The target was the winged helix-turn-helix domain-containing protein from Aurantimonas coralicida.

Target sequence: MIGREDLWAEIILNLYVGRDSAISIARLIERIRAHGSSDYSRLGLSTVRAHIIGLQKAGFGILTSPRVGVWMAADDDERLDVIEELRGQVHALERRMAAINQGKCALRTCRAELPEKVLRRRGLYCSPGHRYQAAIGRGKS

Starting nanobody, numbered sequentially like the target: EVQLVESGGGLVQTGDSLRLSCAASGSTSGIFVRAWFRQAPGKQRELVARVMRSGDIFYADFAKVRFTISRDTAKQTVYLQMSSLRPEDTAVYYCAVISSNGLYWGQGTQVTVSS

In silico complex, binder last:
């Protein structure tokens, strides 16, 4: 079993610095396998993606973009650009959820028409209380 | 938090040797990789060599024969012994360490190899 520290080291050491030097996860896997100190022959895309997320959560400066690939941040401007990209993705998901919900409270036990002010901000629930109830209902089921 | 200070760079002639040093200070107990990178003008920063906590060592192809990475754990120092230097080895050499909470870089030390 390959240890987390070993795989994290291989990921970090096989990335380039700067957005213009980004590589695909597939290419990263090829580079890791070529370095050969551990058996990574069965290393897959989903596993590496999960570890990249773990590295980001641990405070490592690894950035990703769907059209660009994966790289080590060169500076704070690159970090902020990726944050703005992620914020746009969150907004797109919020719009999609609002469209699916057709202007009604997303709490299963409610489904009342949402007030216009909630619709304007693309909210999904009549009230913070209904949002909370939906969240704990999932945790209790 | 880890601070890294490189030393040992300079201007040398083709065929010369240099030994680079990188001393780590601060919260060093979590370090599990010590590495050397280099960056020539207009090129990507590239791995030269790294040593794992286990002692496992990797060298880039260009470094396998001519460079040796080593460490002194008591001094929290990693070394790069460079032999048979060539003009294409001209670059800024960076020390890097990976700890449980981050990747840390030194300031870099210039190595210039004249023909």
């Amino acid at each position: 079993m390959i240890g987390r520290e070993d795989l994290w080291a291989e990921i970090i050491l096989n990335l380039y610095v700067g957005r213009d030097s980004a590589i695909s996860i597939a290419r990263l896997i090829e580079r890791i396998r070529a370095h050969g100190s551990s058996d990574y022959s069965r290393l897959g895309l989903s596993t590496v993606r999960a570890h990249i997320i773990g590295l980001q959560k641990a405070g490592f400066g690894i950035l990703t973009s769907p059209r660009v690939g994966v790289w080590m941040a060169a500076d704070d401007d690159e970090r902020l650009d990726v944050i703005e990209e992620l914020r746009g993705q969150v907004h797109a998901l919020e719009r999609r959820m609002a469209a699916i919900n057709q202007g009604k409270c997303a709490l299963r036990t409610c489904r009342a028409e949402l007030p216009e002010k909630v619709l304007r901000r693309r909210g999904l629930y009549c009230s913070p209380g209904h949002r909370y109830q939906a969240a704990i209902g999932r945790g209790k089921s | 938090e880890v601070q890294l200070v490189e030393s040992g760079g300079g201007l040398v002639q083709t065929g010369d040797s240099l030994r680079l040093s990188c001393a780590a200070s601060g919260s060093t107990s979590g370090i599990f990789v010590r590495a050397w990178f280099r960056q020539a003008p207009g090129k990507q920063r590239e791995l030269v060599a790294r040593v794992m906590r286990s002692g496992d060592i990797f060298y880039a192809d260009f470094a396998k024969v001519r460079f040796t990475i080593s460490r002194d754990t008591a001094k929290q120092t990693v070394y790069l012994q460079m032999s048979s230097l060539r003009p294409e080895d001209t670059a800024v050499y960076y020390c890097a360490v990976i700890s449980s909470n981050g990747l840390y870089w030194g300031q870099g030390t210039q190595v210039t190899v004249s023909s």

Whether a change strengthened or weakened binding was computed, as were the structures, and no measurement has confirmed either.

With S99A/L103F, binding was predicted to come out about equal to that of the starting design, which therefore remained the template. Both residues lie in CDR3. Ser99 had only grazed the target's Phe60, and Ala99 did the same. Leu103 had packed against Ile12 and Phe60 of the target; Phe103 kept both contacts and reached Met72 as well. The larger ring probably added little because the leucine already covered the main nonpolar surface there.

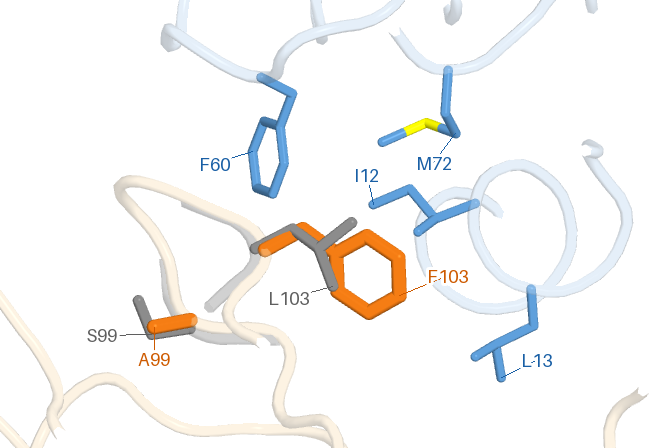
Close-up of S99A and L103F with target residues Ile12, Leu13, Phe60 and Met72; the old side chains are gray, the new ones orange and the target's residues blue. Dashes in these pictures mark polar contacts in a single prediction; the description keeps to bonds found in a majority of the models.

After R53Y, the binder probably bound as before, and the template was kept. Arg53, in CDR2, had formed a salt bridge with the target's Glu5, a helix residue. Tyr53 made no steady contact with the target, although the neighboring Met52 of the binder now also packed on Glu10. The charge pair with Glu5 seems to have contributed little on balance, perhaps because it lay at an exposed edge where water competes for charged groups.

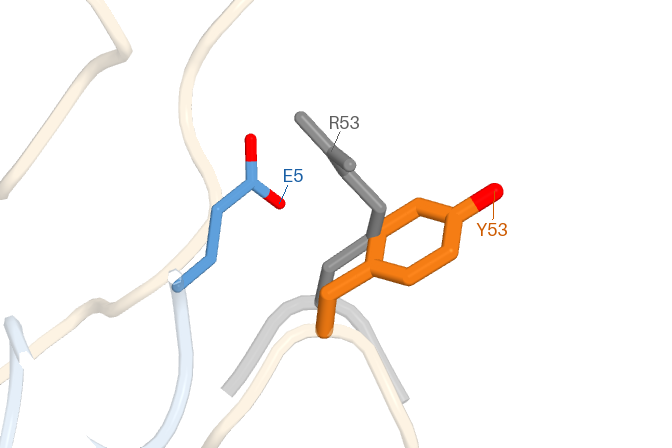
Close-up of R53Y with target residue Glu5.

Introducing F32I/R53K/S99T/G102F was predicted to lower binding to the target, so the template did not change. In the template, Phe32 of CDR1 packed on Glu5, Arg53 paired with the same glutamate, and Ser99 and Gly102 of CDR3 lightly touched Phe60. The model of the new complex was too uncertain to show what replaced these contacts. The weakening belongs to the four replacements together, and its cause cannot be read from the structure.

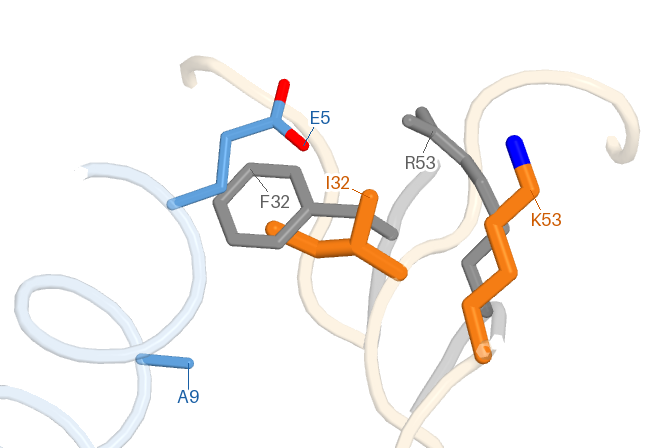
Close-up of F32I and R53K with target residues Glu5 and Ala9.

Put simply, R53N/F58Q/N101V/G102Y made this binder stick to the target less tightly, according to the prediction, and the template stood. Arg53 had paired with Glu5, and Phe58, also in CDR2, had packed on the target's His35. In CDR3, Asn101 had brushed Ala58 and Phe60, while Gly102 had brushed Phe60 alone. Again the new complex was not modelled with enough confidence to trace the contacts. Losing the positive charge at 53 is unlikely to explain the result by itself, since R53Y had lost it too without a predicted penalty.

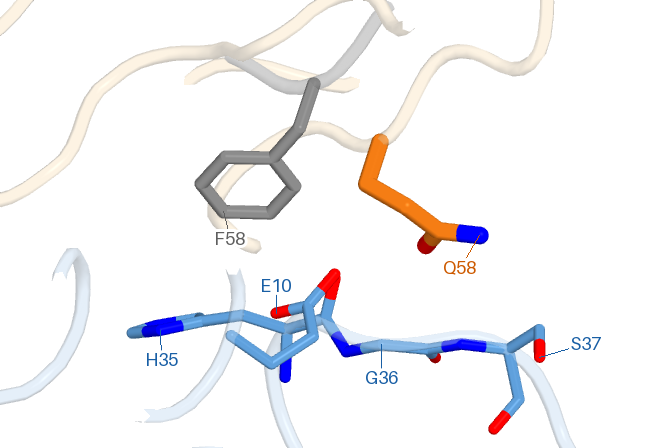
Close-up of F58Q with target residues Glu10, His35, Gly36 and Ser37.

The complex formed by the target and the binder bearing F32Y was likely no different in strength from the template's, and the template was retained. Tyr32 packed on the target's Glu5 just as Phe32 had. The salt bridge between the binder's Arg53 and Glu5 disappeared, yet the predicted binding held. Tyrosine keeps the aromatic ring of phenylalanine and adds only a hydroxyl, which probably explains why the exchange was tolerated.

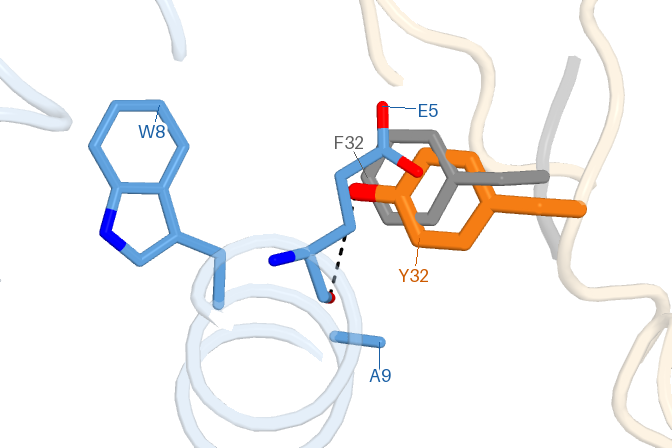
Close-up of F32Y with target residues Glu5, Trp8 and Ala9.

The F58K change seemed to help, by prediction, and the design carrying it became the new template. Phe58 had packed on the target's His35. Lys58 instead formed a salt bridge with Glu10, on a target helix, and packed on Gly36. A hydrogen bond between the binder's Asp56 and the target's Ser37 was lost along the way. As the only replacement in this step, F58K can take the credit; the likely reason is that a positive charge suits a site beside a glutamate better than a neutral ring does.

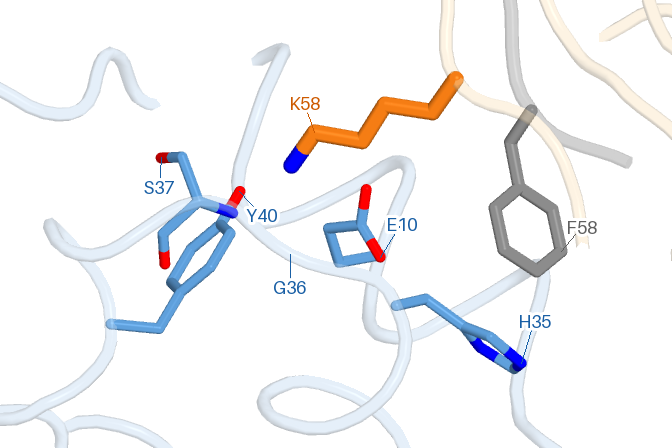
Close-up of F58K with target residues Glu10, His35, Gly36, Ser37 and Tyr40.

With G102H, binding was predicted to come out about equal to the template's, and the replacement was not carried forward. Position 102 sits near the end of CDR3. Glycine had made only slight contact with the target's Phe60, and histidine, for all its extra size, did no more. A side chain that gains no firm contact would be expected to change little.

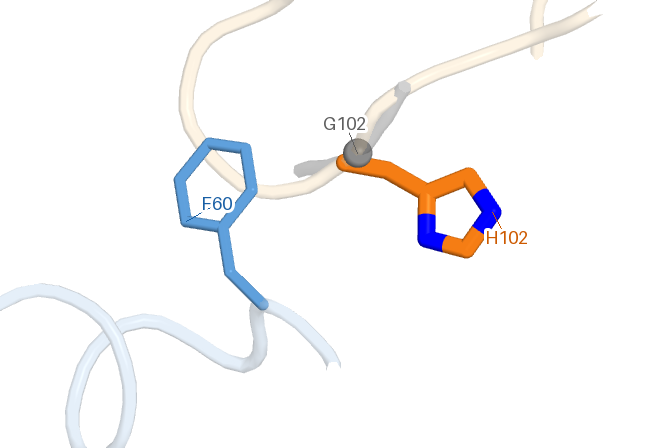
Close-up of G102H with target residue Phe60.

After F32I/M52F, the binder likely bound more loosely, so the template was left alone. Ile32 still packed on Glu5. In CDR2, Met52 had packed on the target's Asp6 and Ala9, and Phe52 kept both while adding Glu10. Asp56 regained its hydrogen bond to Ser37, but Lys58 lost its salt bridge with Glu10. That lost charge pair may have contributed, though the contacts do not settle the matter, nor do they show which of the two replacements was responsible.

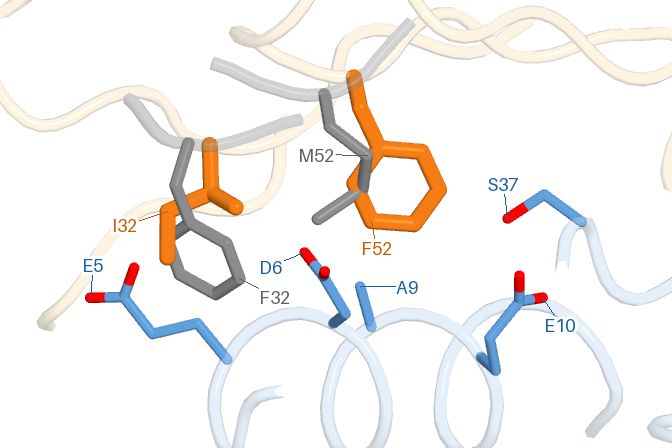
Close-up of F32I and M52F with target residues Glu5, Asp6, Ala9, Glu10 and Ser37.

Introducing M52F/G55N/S100K/N101P was predicted to raise binding to the target, and all four replacements entered the template. Phe52 packed on Asp6, Ala9, Glu10 and Leu13, a wider patch than Met52 had covered. Asn55, like Gly55, made no steady contact. In CDR3, Lys100 packed on Ala58 and Phe60, despite lying close to the like-charged Arg4 of the target, and Pro101 packed on Gly59. Elsewhere in the binder, Phe32 gained Ala9 and Phe60, and Ser54 gained a hydrogen bond to Asp6. Against this, Lys58 lost its salt bridge with Glu10, Gln44 its contact with Tyr16, and Ile98 its contact with Ala9. Broader nonpolar packing probably outweighed those losses, but the four replacements were not separated.

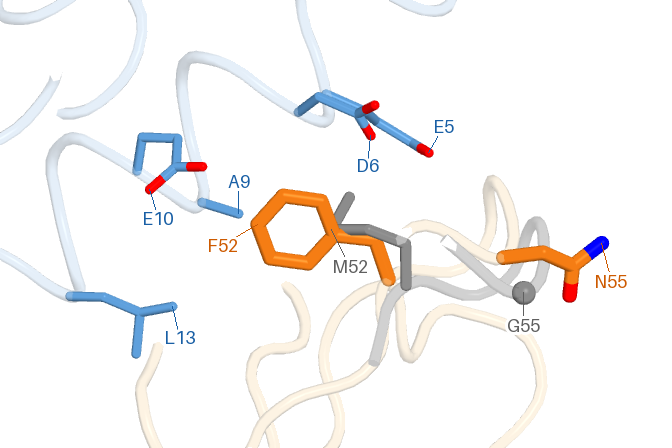
Close-up of M52F and G55N with target residues Glu5, Asp6, Ala9, Glu10 and Leu13.

Put simply, F32I/G102H made this binder stick to the target just as before, in the computed ranking, and the template was unchanged. Ile32 held on to Glu5 but gave up Ala9 and Phe60. His102 again only skimmed Phe60. Phe52 lost Leu13, and Asp56 lost its hydrogen bond to Ser37. In return, the binder's Val33 packed on Leu13, Gln44 on Tyr16, and Lys58 made a hydrogen bond to the backbone of the target's Ile32. These gains plausibly offset the losses.

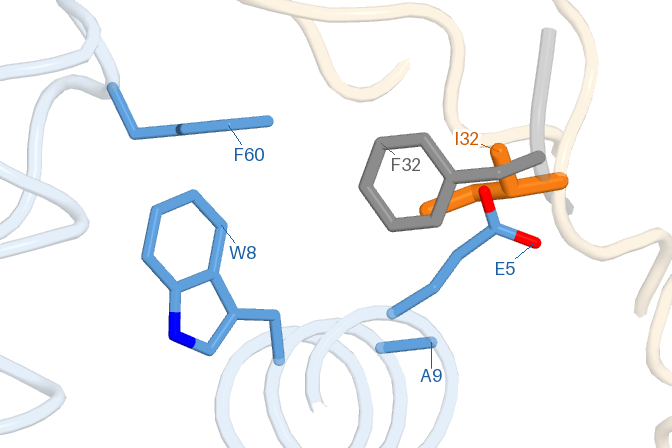
Close-up of F32I with target residues Glu5, Trp8, Ala9 and Phe60.

The complex formed by the target and the binder bearing V33A/G102H was likely tighter than the template's, and this design became the template. Val33, in CDR1, had packed on the target's Ala9, which Ala33 merely brushed. Nearby, however, Ala35 of the binder now packed on Leu13, and Gln44 packed on Tyr16. Asp56 moved from near Asp6 to near Glu10, still facing a like charge, and lost its hydrogen bond to Ser37. His102 made the same faint contact with Phe60 as glycine. G102H alone had been neutral in an earlier template, which points towards V33A; the smaller side chain may have let its neighbors settle closer to the helix.

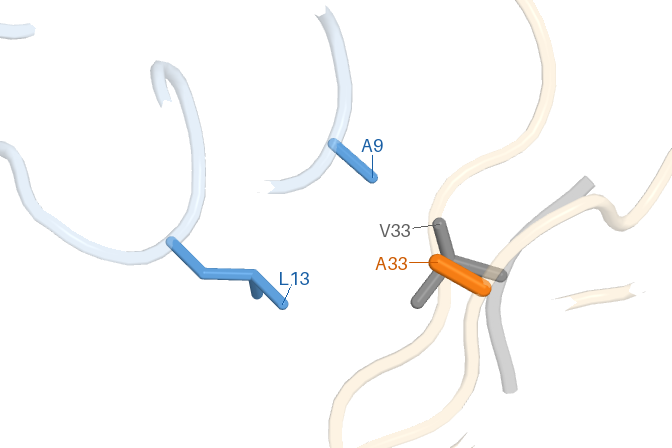
Close-up of V33A with target residues Ala9 and Leu13.

The A33V/K58F/P101N/H102G change seemed to hurt, and the predicted loss was large, so the template stayed. It returned four positions to their starting residues. Val33 packed on Ala9 again, but Ala35 lost Leu13. Phe58 kept the contact with His35 without the salt bridge that Lys58 had made with Glu10. Asn101 lost the proline's packing on Gly59, and Gly102 touched Phe60 no more firmly than histidine had. The binder's Phe32 also lost Phe60, and Ser54 its hydrogen bond to Asp6; only Gln44 gained, with a hydrogen bond to Ser21. Loss of the positive charge beside Glu10 is a plausible part of the cause, though the four effects cannot be divided.

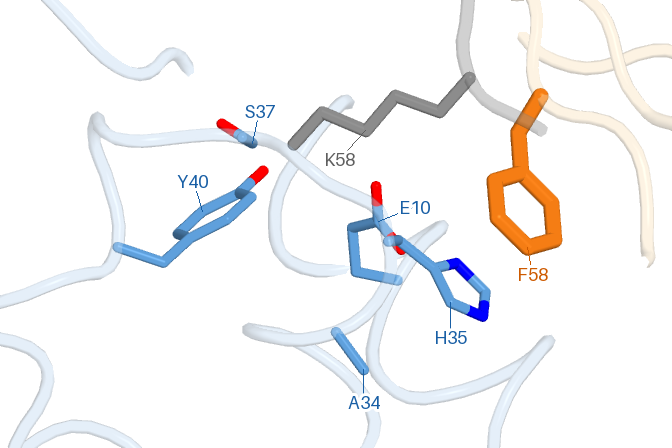
Close-up of K58F with target residues Glu10, Ala34, His35, Ser37 and Tyr40.

With F32L/F52Q, binding was predicted to come out weaker than the template's, and neither replacement was kept. Leu32 packed only on Glu5, where Phe32 had also covered Ala9 and Phe60. Gln52 made hydrogen bonds to the backbone of Asp6 and to Glu10, and still packed on Asp6, but it gave up Ala9 and Leu13. The new polar contacts probably did not repay the lost aromatic packing, although the two positions changed together.

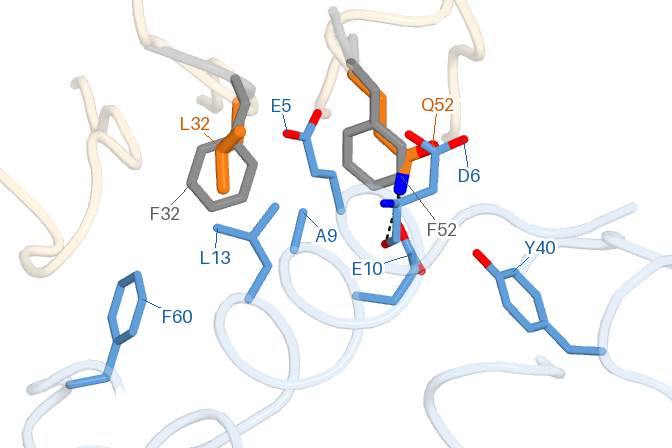
Close-up of F32L and F52Q with target residues Glu5, Asp6, Ala9, Glu10, Leu13, Tyr40 and Phe60.

After R50K/R53E, the binder likely bound much more loosely, and the template was retained. Both residues belong to CDR2. Lys50 preserved the salt bridge with Glu10 and the packing on Leu13 that Arg50 had provided, and added a hydrogen bond to His35. Glu53, by contrast, lost the salt bridge with Glu5 and found no steady contact. Placing a negative charge near the target's acidic helix is the likelier fault, but the pair was never split.

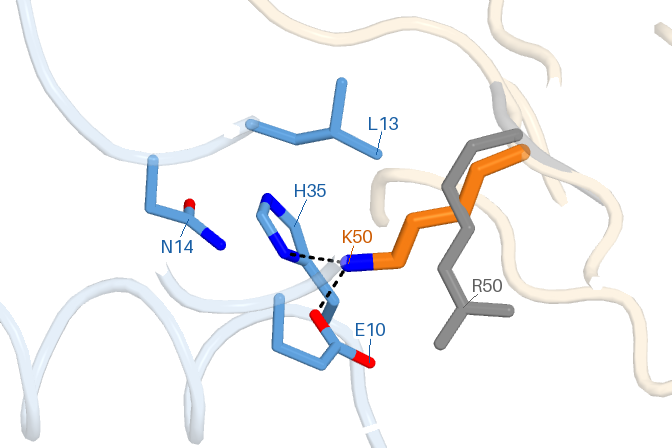
Close-up of R50K with target residues Glu10, Leu13, Asn14 and His35.

Introducing R53K/Y59E was predicted to leave binding to the target intact, and the template was not altered. Lys53 only skimmed Glu5, without the arginine's salt bridge. Tyr59, also in CDR2, had lightly touched His35, and Glu59 made no steady contact. Lys58 meanwhile gained packing on Gly36. Since the contacts given up were a modest charge pair and a glancing touch, a small net effect is understandable.

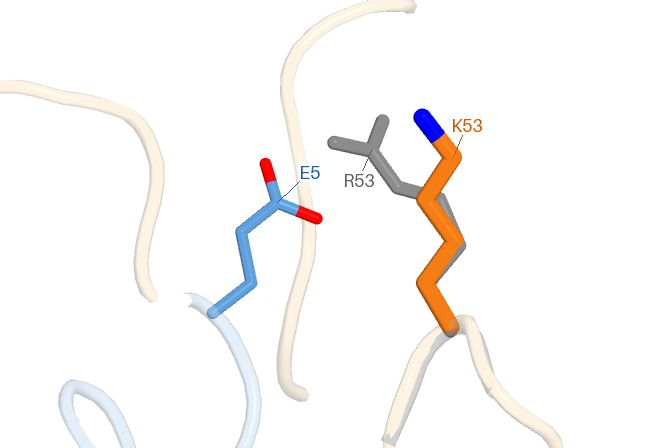
Close-up of R53K with target residue Glu5.

Put simply, D56N/P101G made this binder stick to the target less tightly, as modelled, and the template held. Asn56 removed the like charge near Glu10 and lightly touched Asp6. Gly101 only brushed Ala58, Gly59 and Phe60, where Pro101 had packed on Gly59, and the adjacent Lys100 lost its packing on Ala58 and Phe60. The shrunken CDR3 contact probably outweighed any relief of charge repulsion, though the replacements were made together.

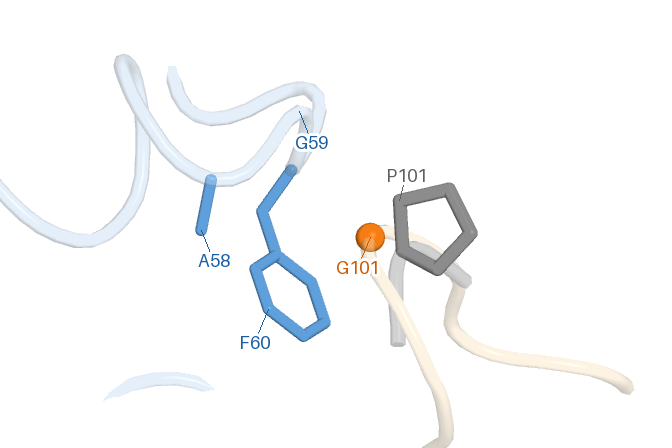
Close-up of P101G with target residues Ala58, Gly59 and Phe60.

The best design overall was the one formed at the V33A/G102H step. It differed from the start by V33A, M52F, G55N, F58K, S100K, N101P and G102H, and was predicted to bind far better.

Final design: EVQLVESGGGLVQTGDSLRLSCAASGSTSGIFARAWFRQAPGKQRELVARVFRSNDIKYADFAKVRFTISRDTAKQTVYLQMSSLRPEDTAVYYCAVISKPHLYWGQGTQVTVSS

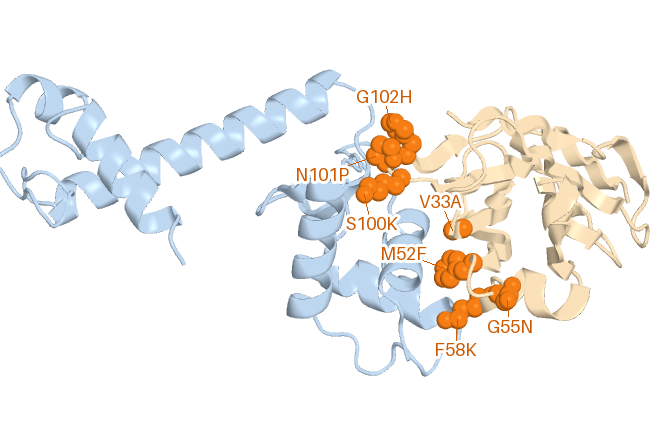
The whole final complex, with the target in pale blue, the binder in pale orange and the side chains that differ from the start as orange spheres.

For this target, the predictions favored a binder that sets nonpolar side chains against Ala9, Ile12, Leu13 and Phe60 and positive ones beside the acidic helix. The clearest single lesson was lysine at 58, near Glu10 and His35. Arg50 also paired with Glu10, but was varied only alongside position 53. At 53, tyrosine was tolerated, and so was lysine in one pairing, so the salt bridge with Glu5 appeared dispensable; glutamate there is best avoided. Position 52 appeared to want a broad aromatic, and glutamine looked poor, though neither was tested alone. At 32, phenylalanine or tyrosine was safe, while isoleucine and leucine gave neutral or weaker results in combination. A small alanine at 33 looked favorable, as did lysine at 100 and proline at 101 against the Ala58–Phe60 loop, all with the doubt that attaches to grouped changes. Histidine at 102 was neutral by itself. Ile98 and Leu103 supplied nonpolar contacts in CDR3; Ile98 was never varied, and phenylalanine at 103 brought no predicted gain.